The target is the bacterial Peptidase M15A.

Target sequence: MSVYLSPNFTLQELIVSQTAARQGLRNLPGPGERVNLERLAKTVLQPLRDHVGRPVVITSGYRSLAVNRAVGGSSGSAHMSGLAADLHIPGMSVRQVMHTIKGLQLPFDQMIDEFGSWVHVGLSTGRNRHQILNARFVNGRAHYTELKL

Starting binder: MSVYEKMEEAMRKVREKYDVDKDAEAALDELEASFLRVLEESGIPEPVFRMLAEYGLNGFENTVEIYLRR

Structure prediction before any mutation:
Amino acid sequence: MSVYLSPNFTLQELIVSQTAARQGLRNLPGPGERVNLERLAKTVLQPLRDHVGRPVVITSGYRSLAVNRAVGGSSGSAHMSGLAADLHIPGMSVRQVMHTIKGLQLPFDQMIDEFGSWVHVGLSTGRNRHQILNARFVNGRAHYTELKL
Amino acid sequence: MSVYEKMEEAMRKVREKYDVDKDAEAALDELEASFLRVLEESGIPEPVFRMLAEYGLNGFENTVEIYLRR
């Protein structure tokens, strides 16, 4: 039975990890991360979903330390706190999604165009920076620059 | 075709080939093999292509959940 954090978002989809499933890693949020995922779903994901009227597909949500290391995530990743999700919306470009999030004035600490492929949106436990970034490959390494929408 | 377009094509083919309600593990295994092959052949560094493959597989699973089980 699915655990709904908001009308269209479940805990299950926000903790999805095929890396965890295939490598036998645990990917279970604790109570604090669970509260953060609920905040993310209610304040960002659900309002976005309500506005666009299309599925918002989560490609990564909560990551345990083990999962984060296995996928090459940063040591300070907001995913490990349940404060970030990576997503795309079928029928919309990454840039269209980012413009929509900004135009709706949804809260975010960081929003990133990840390689033209999906949107990373994260919250802070304190004040949000409203940082907007673009990630590109330069000589095989991720390079982050400020993006003006 | 770009790497992203090749991964999207693999997902579409798997959705057409499998009854994902009954064959989800086989569908995900085929997707994983396809994603890793596409990403390795592209020259993307290993930590990056593992993250891209994870996102594609997670996205496929969640798409199935959205349309078939929610």

All structures and binding outcomes here were computed, not measured.

The first design put glutamine in place of the binder's Lys6, in helix 1, and alanine in place of Ser34, in helix 2. Neither original residue had a steady contact with the target. Predicted affinity increased, and this became the working design. The new residues made no steady contacts either, so the interface did not explain the gain. Alanine may have stabilized its helix, but the two substitutions were not tested separately.

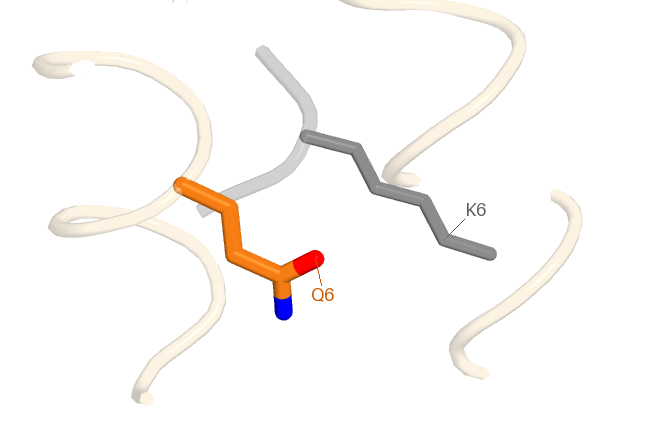
Glutamine (orange) in place of binder Lys6 (gray), with no target residue (otherwise blue) near enough to draw. In every panel, a dashed line is a polar contact in that particular model; the discussion ignores those that don't recur across predictions.

Next came aspartate in place of both Tyr4 and Val48, with glutamate in place of Arg69. Binder Tyr4 had hydrogen-bonded to target His88 and rested against Ser117. In helix 3, Val48 had lain against the target's Phe115 and Phe137, and Arg69 had formed a salt bridge with its Glu13. The combination was predicted to be severely damaging. No reliable pose emerged, plausibly because it brought negative charge to both an aromatic patch and an acidic residue.

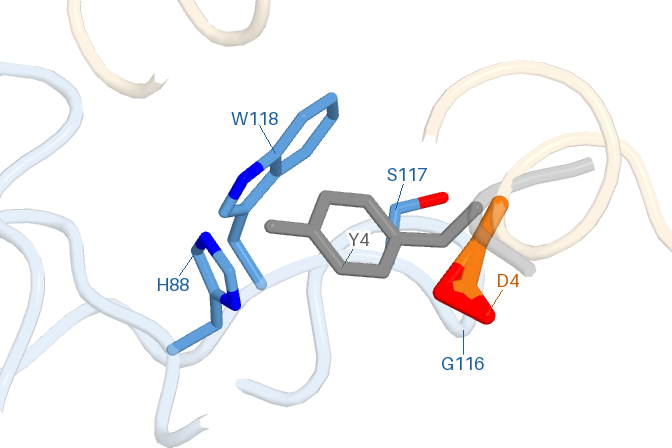
Aspartate in place of binder Tyr4, with target His88, Ser117 and Trp118.

The third design had aspartate in place of Glu32, glutamine in place of Glu54 and alanine in place of Glu61. On the target, these glutamates had respectively paired with Arg22, hydrogen-bonded to Ser17 and Thr19, and contacted Val16 and Gln18. Predicted affinity decreased sharply, and the binder could not be placed with confidence. Disturbing several polar contacts along one stretch of the target may have been too much at once.

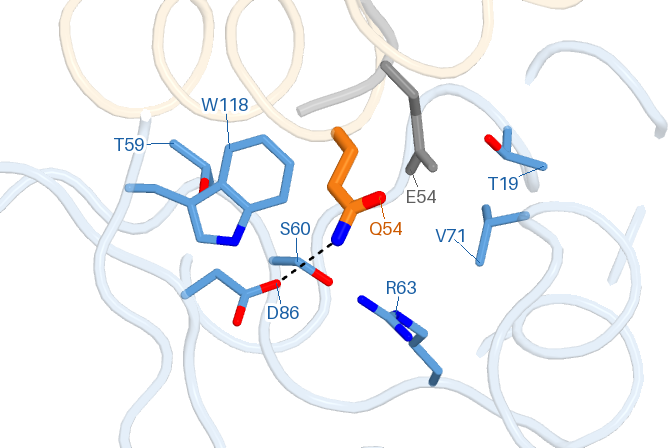
Glutamine in place of binder Glu54, with target residues including Thr19, Thr59 and Val71.

Aspartate in place of Glu54 was then tried alone, shortening the helix 3 side chain that bonded to target Ser17 and Thr19. It was predicted to be neutral and was not kept. Asp54 held on to Thr19 and touched target Val71, but lost Ser17. Elsewhere, binder Tyr55 lost its bond to target Arg63 while binder Ile66 reached target Val57, so gains and losses may have balanced.

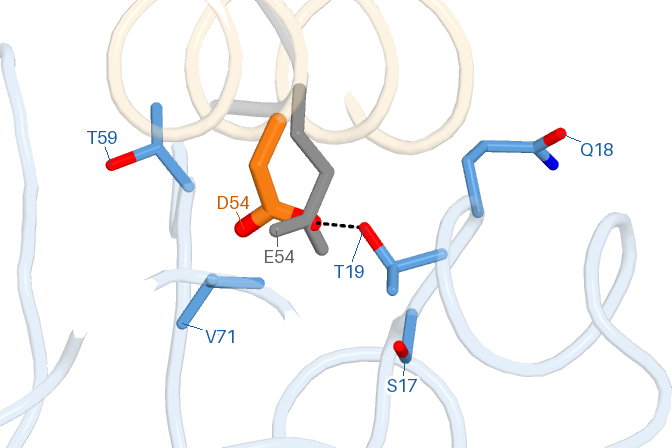
Aspartate in place of binder Glu54, near target Ser17, Thr19 and Val71.

Another design combined arginine in place of Asn62 with glutamate in place of Arg69. Asn62 had hydrogen-bonded to the target backbone at Glu13 and Ile58, and Arg69 had paired with the Glu13 side chain. The modelled interface deteriorated badly, leaving no dependable pose. A short amide suits close backbone bonding, and arginine probably could not reproduce it, although repulsion between the new glutamate and Glu13 could also have contributed.

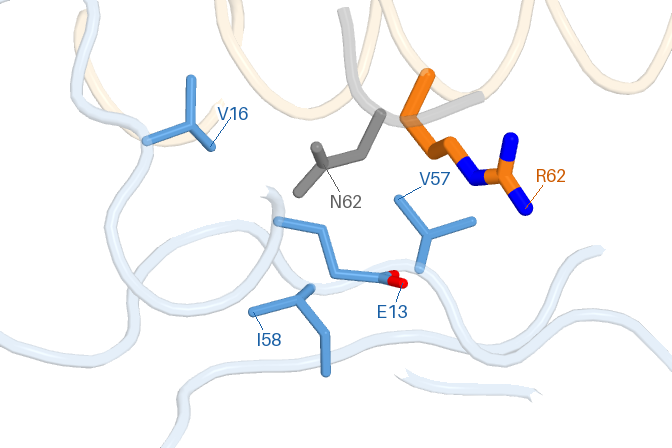
Arginine in place of binder Asn62, with target Glu13, Val16, Val57 and Ile58.

Three helix 3 substitutions followed: alanine in place of Tyr55, and methionine in place of both Leu57 and Arg69. Tyr55 had sat among the target's Thr59, Ser60, Asp86 and Trp118, hydrogen-bonding to Arg63 and Asp86. Leu57 had touched target Gln18, and Arg69 target Glu13. The set was predicted to be tolerated, but was not carried forward. Ala55 retained only Trp118, Met57 still met Gln18, and Met69 grazed the target's Tyr4. Despite its many contacts, the tyrosine appeared dispensable, unless the methionines compensated for it.

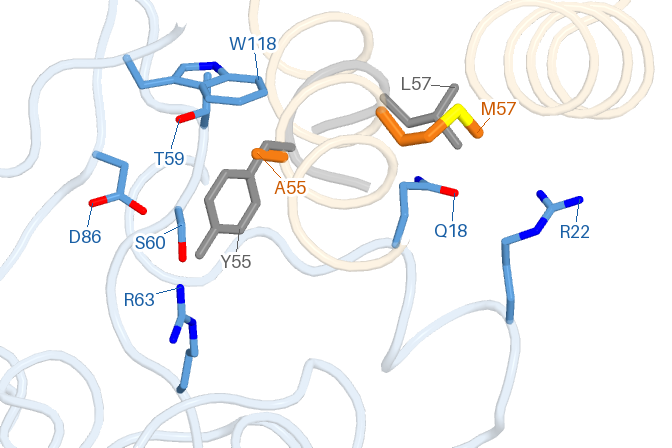
Alanine in place of binder Tyr55 and methionine in place of Leu57, with target residues including Gln18, Arg63, Asp86 and Trp118.

In the loop between helices 2 and 3, aspartate went in place of Gly43, which had no steady target contact. Predicted affinity increased greatly, making this the working design. Asp43 itself only brushed target Gly140. Farther away, binder Ala27 and Glu30 gained contact with target Pro90, and Glu30 bonded to target His88, while the bridge from binder Glu32 to target Arg22 disappeared. Replacing a flexible glycine may have restrained the loop and changed how helix 2 sat.

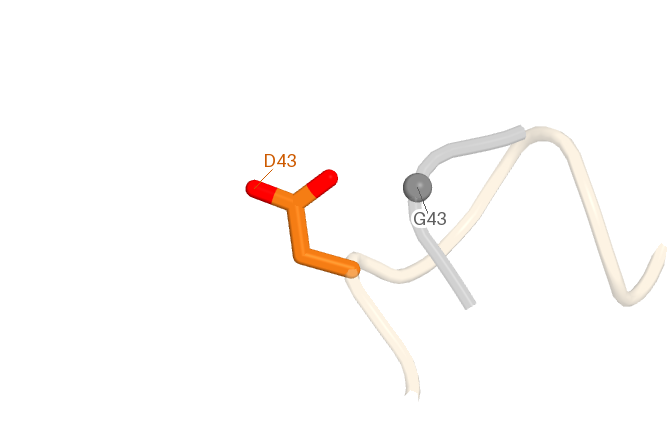
Aspartate in place of binder Gly43, with no target residue close enough to show.

Valine in place of Leu57 altered a side chain that leaned on target Gln18. This was predicted to be strongly deleterious. Val57 still touched Gln18, and contacts were even gained elsewhere, so the contacts did not account for the result. Valine branches close to the backbone and favors helices less than leucine or methionine does, which may have weakened helix 3.

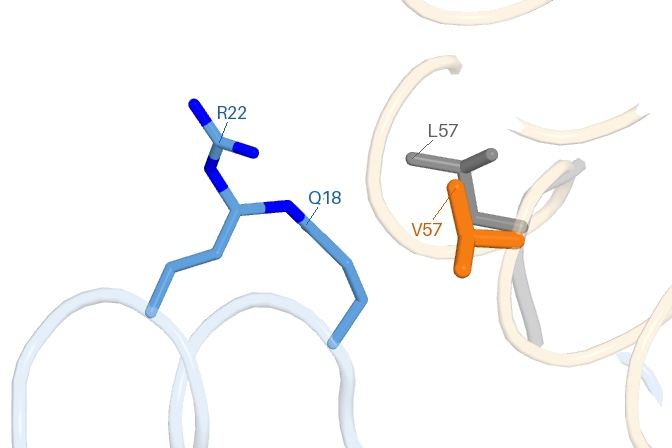
Valine in place of binder Leu57, beside target Gln18 and Arg22.

Aspartate in place of Glu54 returned, now alongside Asp43. In this working design, Glu54 had bonded to target Ser17, Thr19 and the backbone of Gln18 and Thr19, and had touched Val71. Predicted affinity decreased steeply. Asp54 kept a bond to Thr19 and formed a salt bridge with target Arg22, but gave up the backbone bonds, and binder Arg50 and Asn58 each lost a backbone partner too. Glutamate's reach apparently mattered more in this setting than it had earlier.

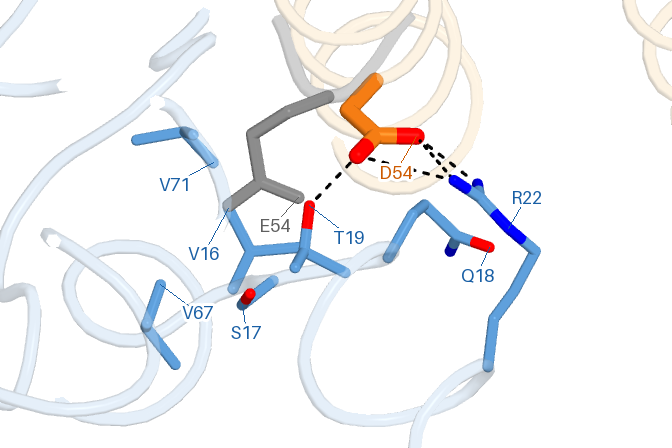
Aspartate in place of binder Glu54, with target Ser17, Gln18, Thr19, Arg22 and Val71.

The tenth design carried valine in place of Ala24, a helix 2 residue with no lasting target contact. The modelled interface deteriorated markedly. Val24 also stayed clear of the target, and a new contact between binder Leu31 and target His88 offered no explanation. The bulkier side chain may have disturbed the binder's own packing.

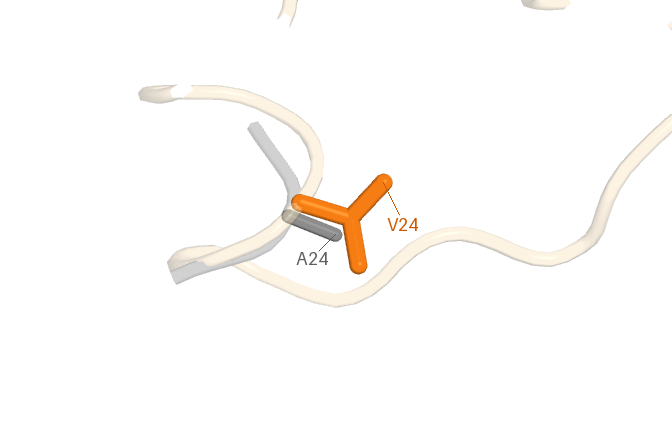
Valine in place of binder Ala24, with no target residue within drawing range.

Farther along helix 2, valine was put in place of Phe35, whose ring had rested on target Trp118. The substitution was predicted to be highly damaging, and no convincing pose was found. A small, branched residue probably could not fill the ring's space, whether against Trp118 or within the binder.

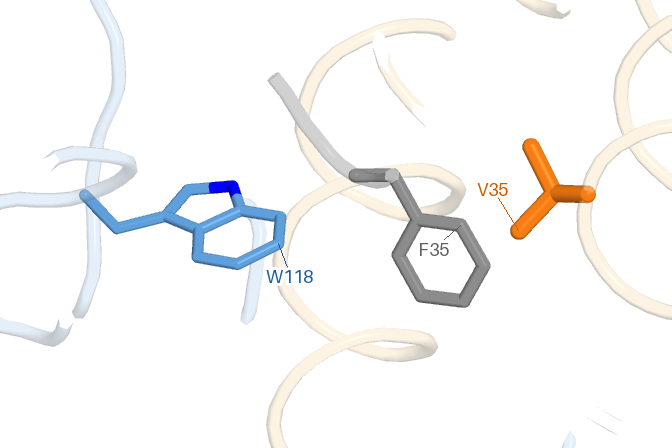
Valine in place of binder Phe35, laid onto the earlier design's pose beside target Trp118.

Methionine in place of Phe35 was then combined with valine in place of both Leu57 and Ile66. Their target partners had been Trp118 for Phe35, Gln18 for Leu57, and Pro55 and Val57 for Ile66. A large decrease in predicted affinity followed, with the binder's placement left uncertain. Valine at binder position 57 had already been unfavorable alone, so little could be inferred about the other two substitutions.

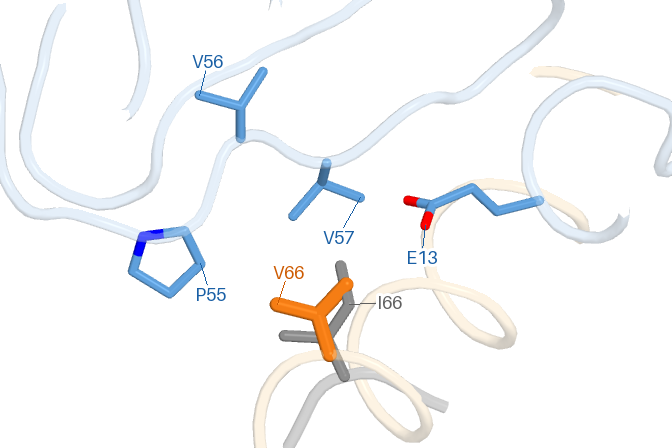
Valine in place of binder Ile66, with target Glu13, Pro55, Val56 and Val57.

Lysine in place of Leu57 brought a positive charge to the position touching target Gln18. This was predicted to be very deleterious and gave no trustworthy pose. Lysine is comfortable in helices, so helix preference alone could not explain this position. Taken with the valine and methionine designs, the result suggested a need for a fairly long, nonpolar side chain.

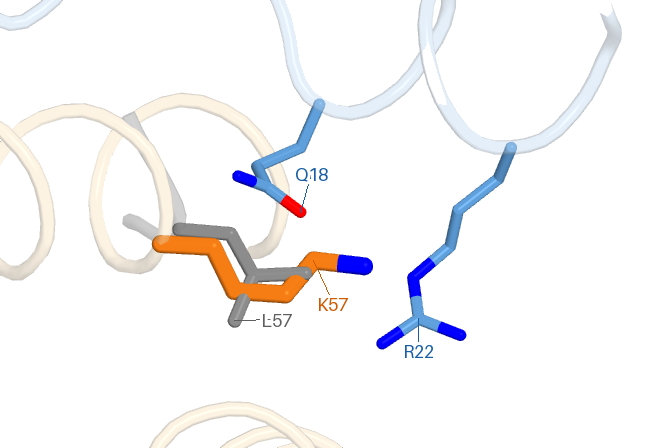
Lysine in place of binder Leu57, near target Gln18 and Arg22.

The next design used lysine in place of Arg37, which had hydrogen-bonded from helix 2 to the backbone of target Gly116. The modelled interface deteriorated greatly. Lys37 found no steady partner and the pose shifted: binder Ala27 and Glu30 left target Pro90, Glu30 also left His88, and binder Glu32 regained target Arg22. Charge alone seemed insufficient, and arginine's broad hydrogen-bonding group probably helped position the helix.

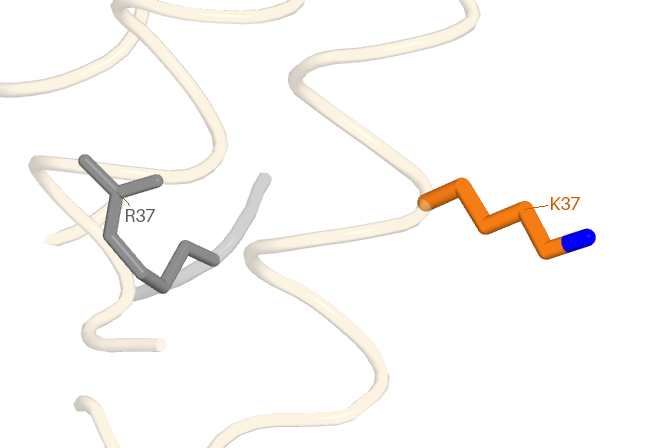
Lysine in place of binder Arg37, with the old binder laid onto the new pose and no target residue near enough to draw.

Aspartate in place of Gln6 was paired with histidine in place of Pro45. Gln6 had lightly touched target Arg22, while Pro45, in the loop, had lain against target Gly140. Predicted affinity decreased. Asp6 had no steady contact, His45 only skimmed target Gly140 and Arg141, and binder Ile44 lost target Phe137. Looser loop packing was one possible cause, though neither substitution was isolated.

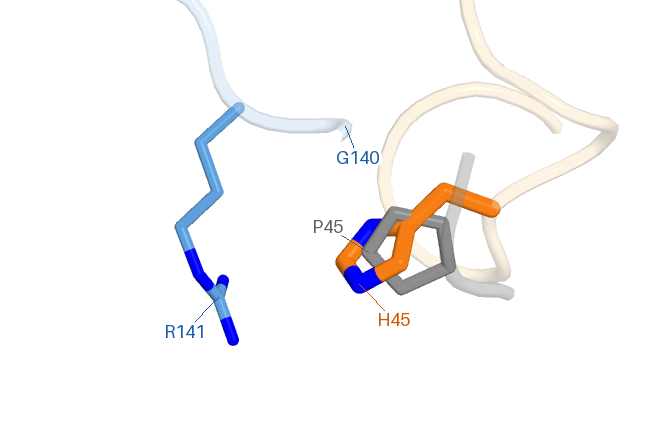
Histidine in place of binder Pro45, with target Gly140 and Arg141.

Then came arginine in place of Pro45, aspartate in place of Glu54 and glutamine in place of Ile66. On the target, Pro45 had touched Gly140, Glu54 had engaged Ser17 through Thr19 and Val71, and Ile66 had covered Pro55 and Val57. Together they were predicted to be beneficial, and all three entered the working design. Arg45 made no steady contact, while Asp54 bonded to the side chain and backbone of Thr19 and touched Val71. Gln66 hydrogen-bonded to the target's Glu13 and Asn8 backbone and lay against its Val56. Binder Arg37 gained a bond to target Ser117, and binder Phe35 left Trp118. Glutamine's new bonds offered a plausible explanation, but the gain could be assigned only to the trio.

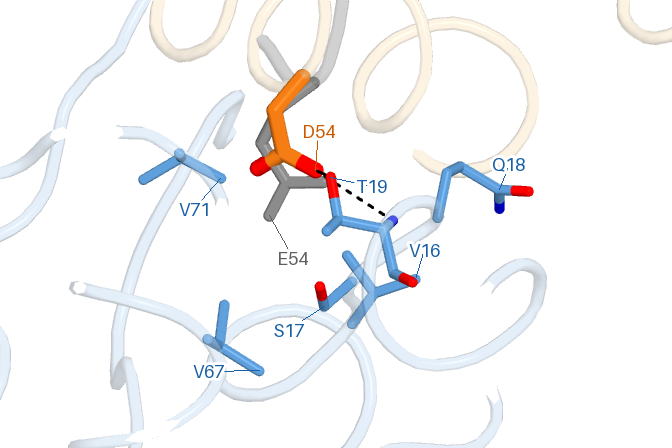
Aspartate in place of binder Glu54, among target Val16, Ser17, Gln18, Thr19 and Val71.

The following design had phenylalanine in place of Met7, serine in place of Glu16 and methionine in place of Phe35. None of these binder residues steadily touched the target in the working design. The set was predicted to be severely damaging. Met35 reached target Trp118, but binder Val38 lost that contact and binder Glu41 lost target Phe137. Altered packing within the binder may have changed how helix 2 met the aromatic patch.

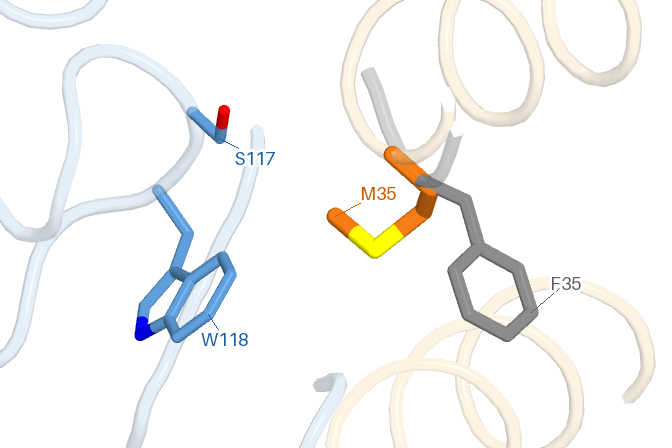
Methionine in place of binder Phe35, beside target Ser117 and Trp118.

Valine in place of Leu57 was also tested in the updated working design, where leucine still rested on target Gln18. The modelled interface deteriorated. Val57 kept that contact, but binder Val38, Val48 and Leu52 lost the target's Trp118, Ala142 and Phe137, respectively. This suggested that position 57 influenced packing well beyond its own partner.

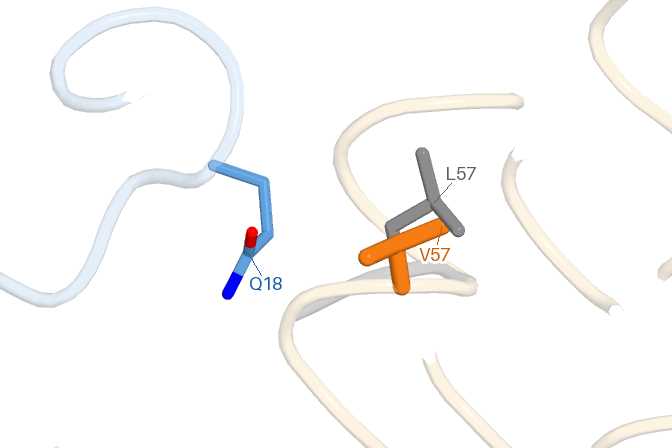
Valine in place of binder Leu57, next to target Gln18.

The best design overall was the sixteenth, carrying Gln6, Ala34, Asp43, Arg45, Asp54 and Gln66. Its predicted affinity was far higher than that of the starting binder, and its interface was modelled with confidence.

Final binder: MSVYEQMEEAMRKVREKYDVDKDAEAALDELEAAFLRVLEESDIREPVFRMLADYGLNGFENTVEQYLRR

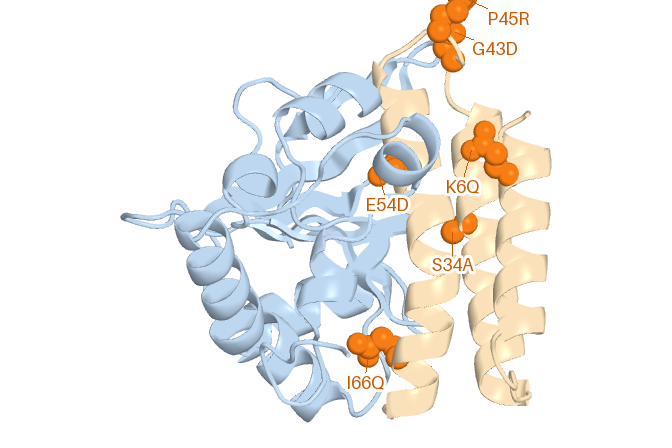
The final complex, with the target pale blue, the binder pale orange and side chains that differ from the start as orange spheres.

Against this target, the predictions favor a binder whose helix 3 combines nonpolar packing with hydrogen bonds to the target backbone. Binder Val48 and Leu52, helped by Val38, covered the target's Phe115, Trp118 and Phe137, while binder Met51 met target Val71. The amides of binder Asn58, Asn62 and Gln66 supplied backbone bonds. Position 57 favored leucine, with methionine tolerated in combination. Position 54 suited an acidic residue bonding to target Thr19, though the preferred length seemed to depend on the surrounding sequence. Binder Tyr55 was well connected, yet replaceable in one combination. Outside that helix, the predictions favor aspartate at 43 near target Gly140, arginine at 37, phenylalanine at 35 and alanine at 24.

They argue against valine or lysine at binder position 57, valine at 24 or 35, and lysine at 37. With less certainty, because these substitutions came only in groups, they also discourage acidic residues at 4, 48 and 69, methionine at 35 and arginine at 62.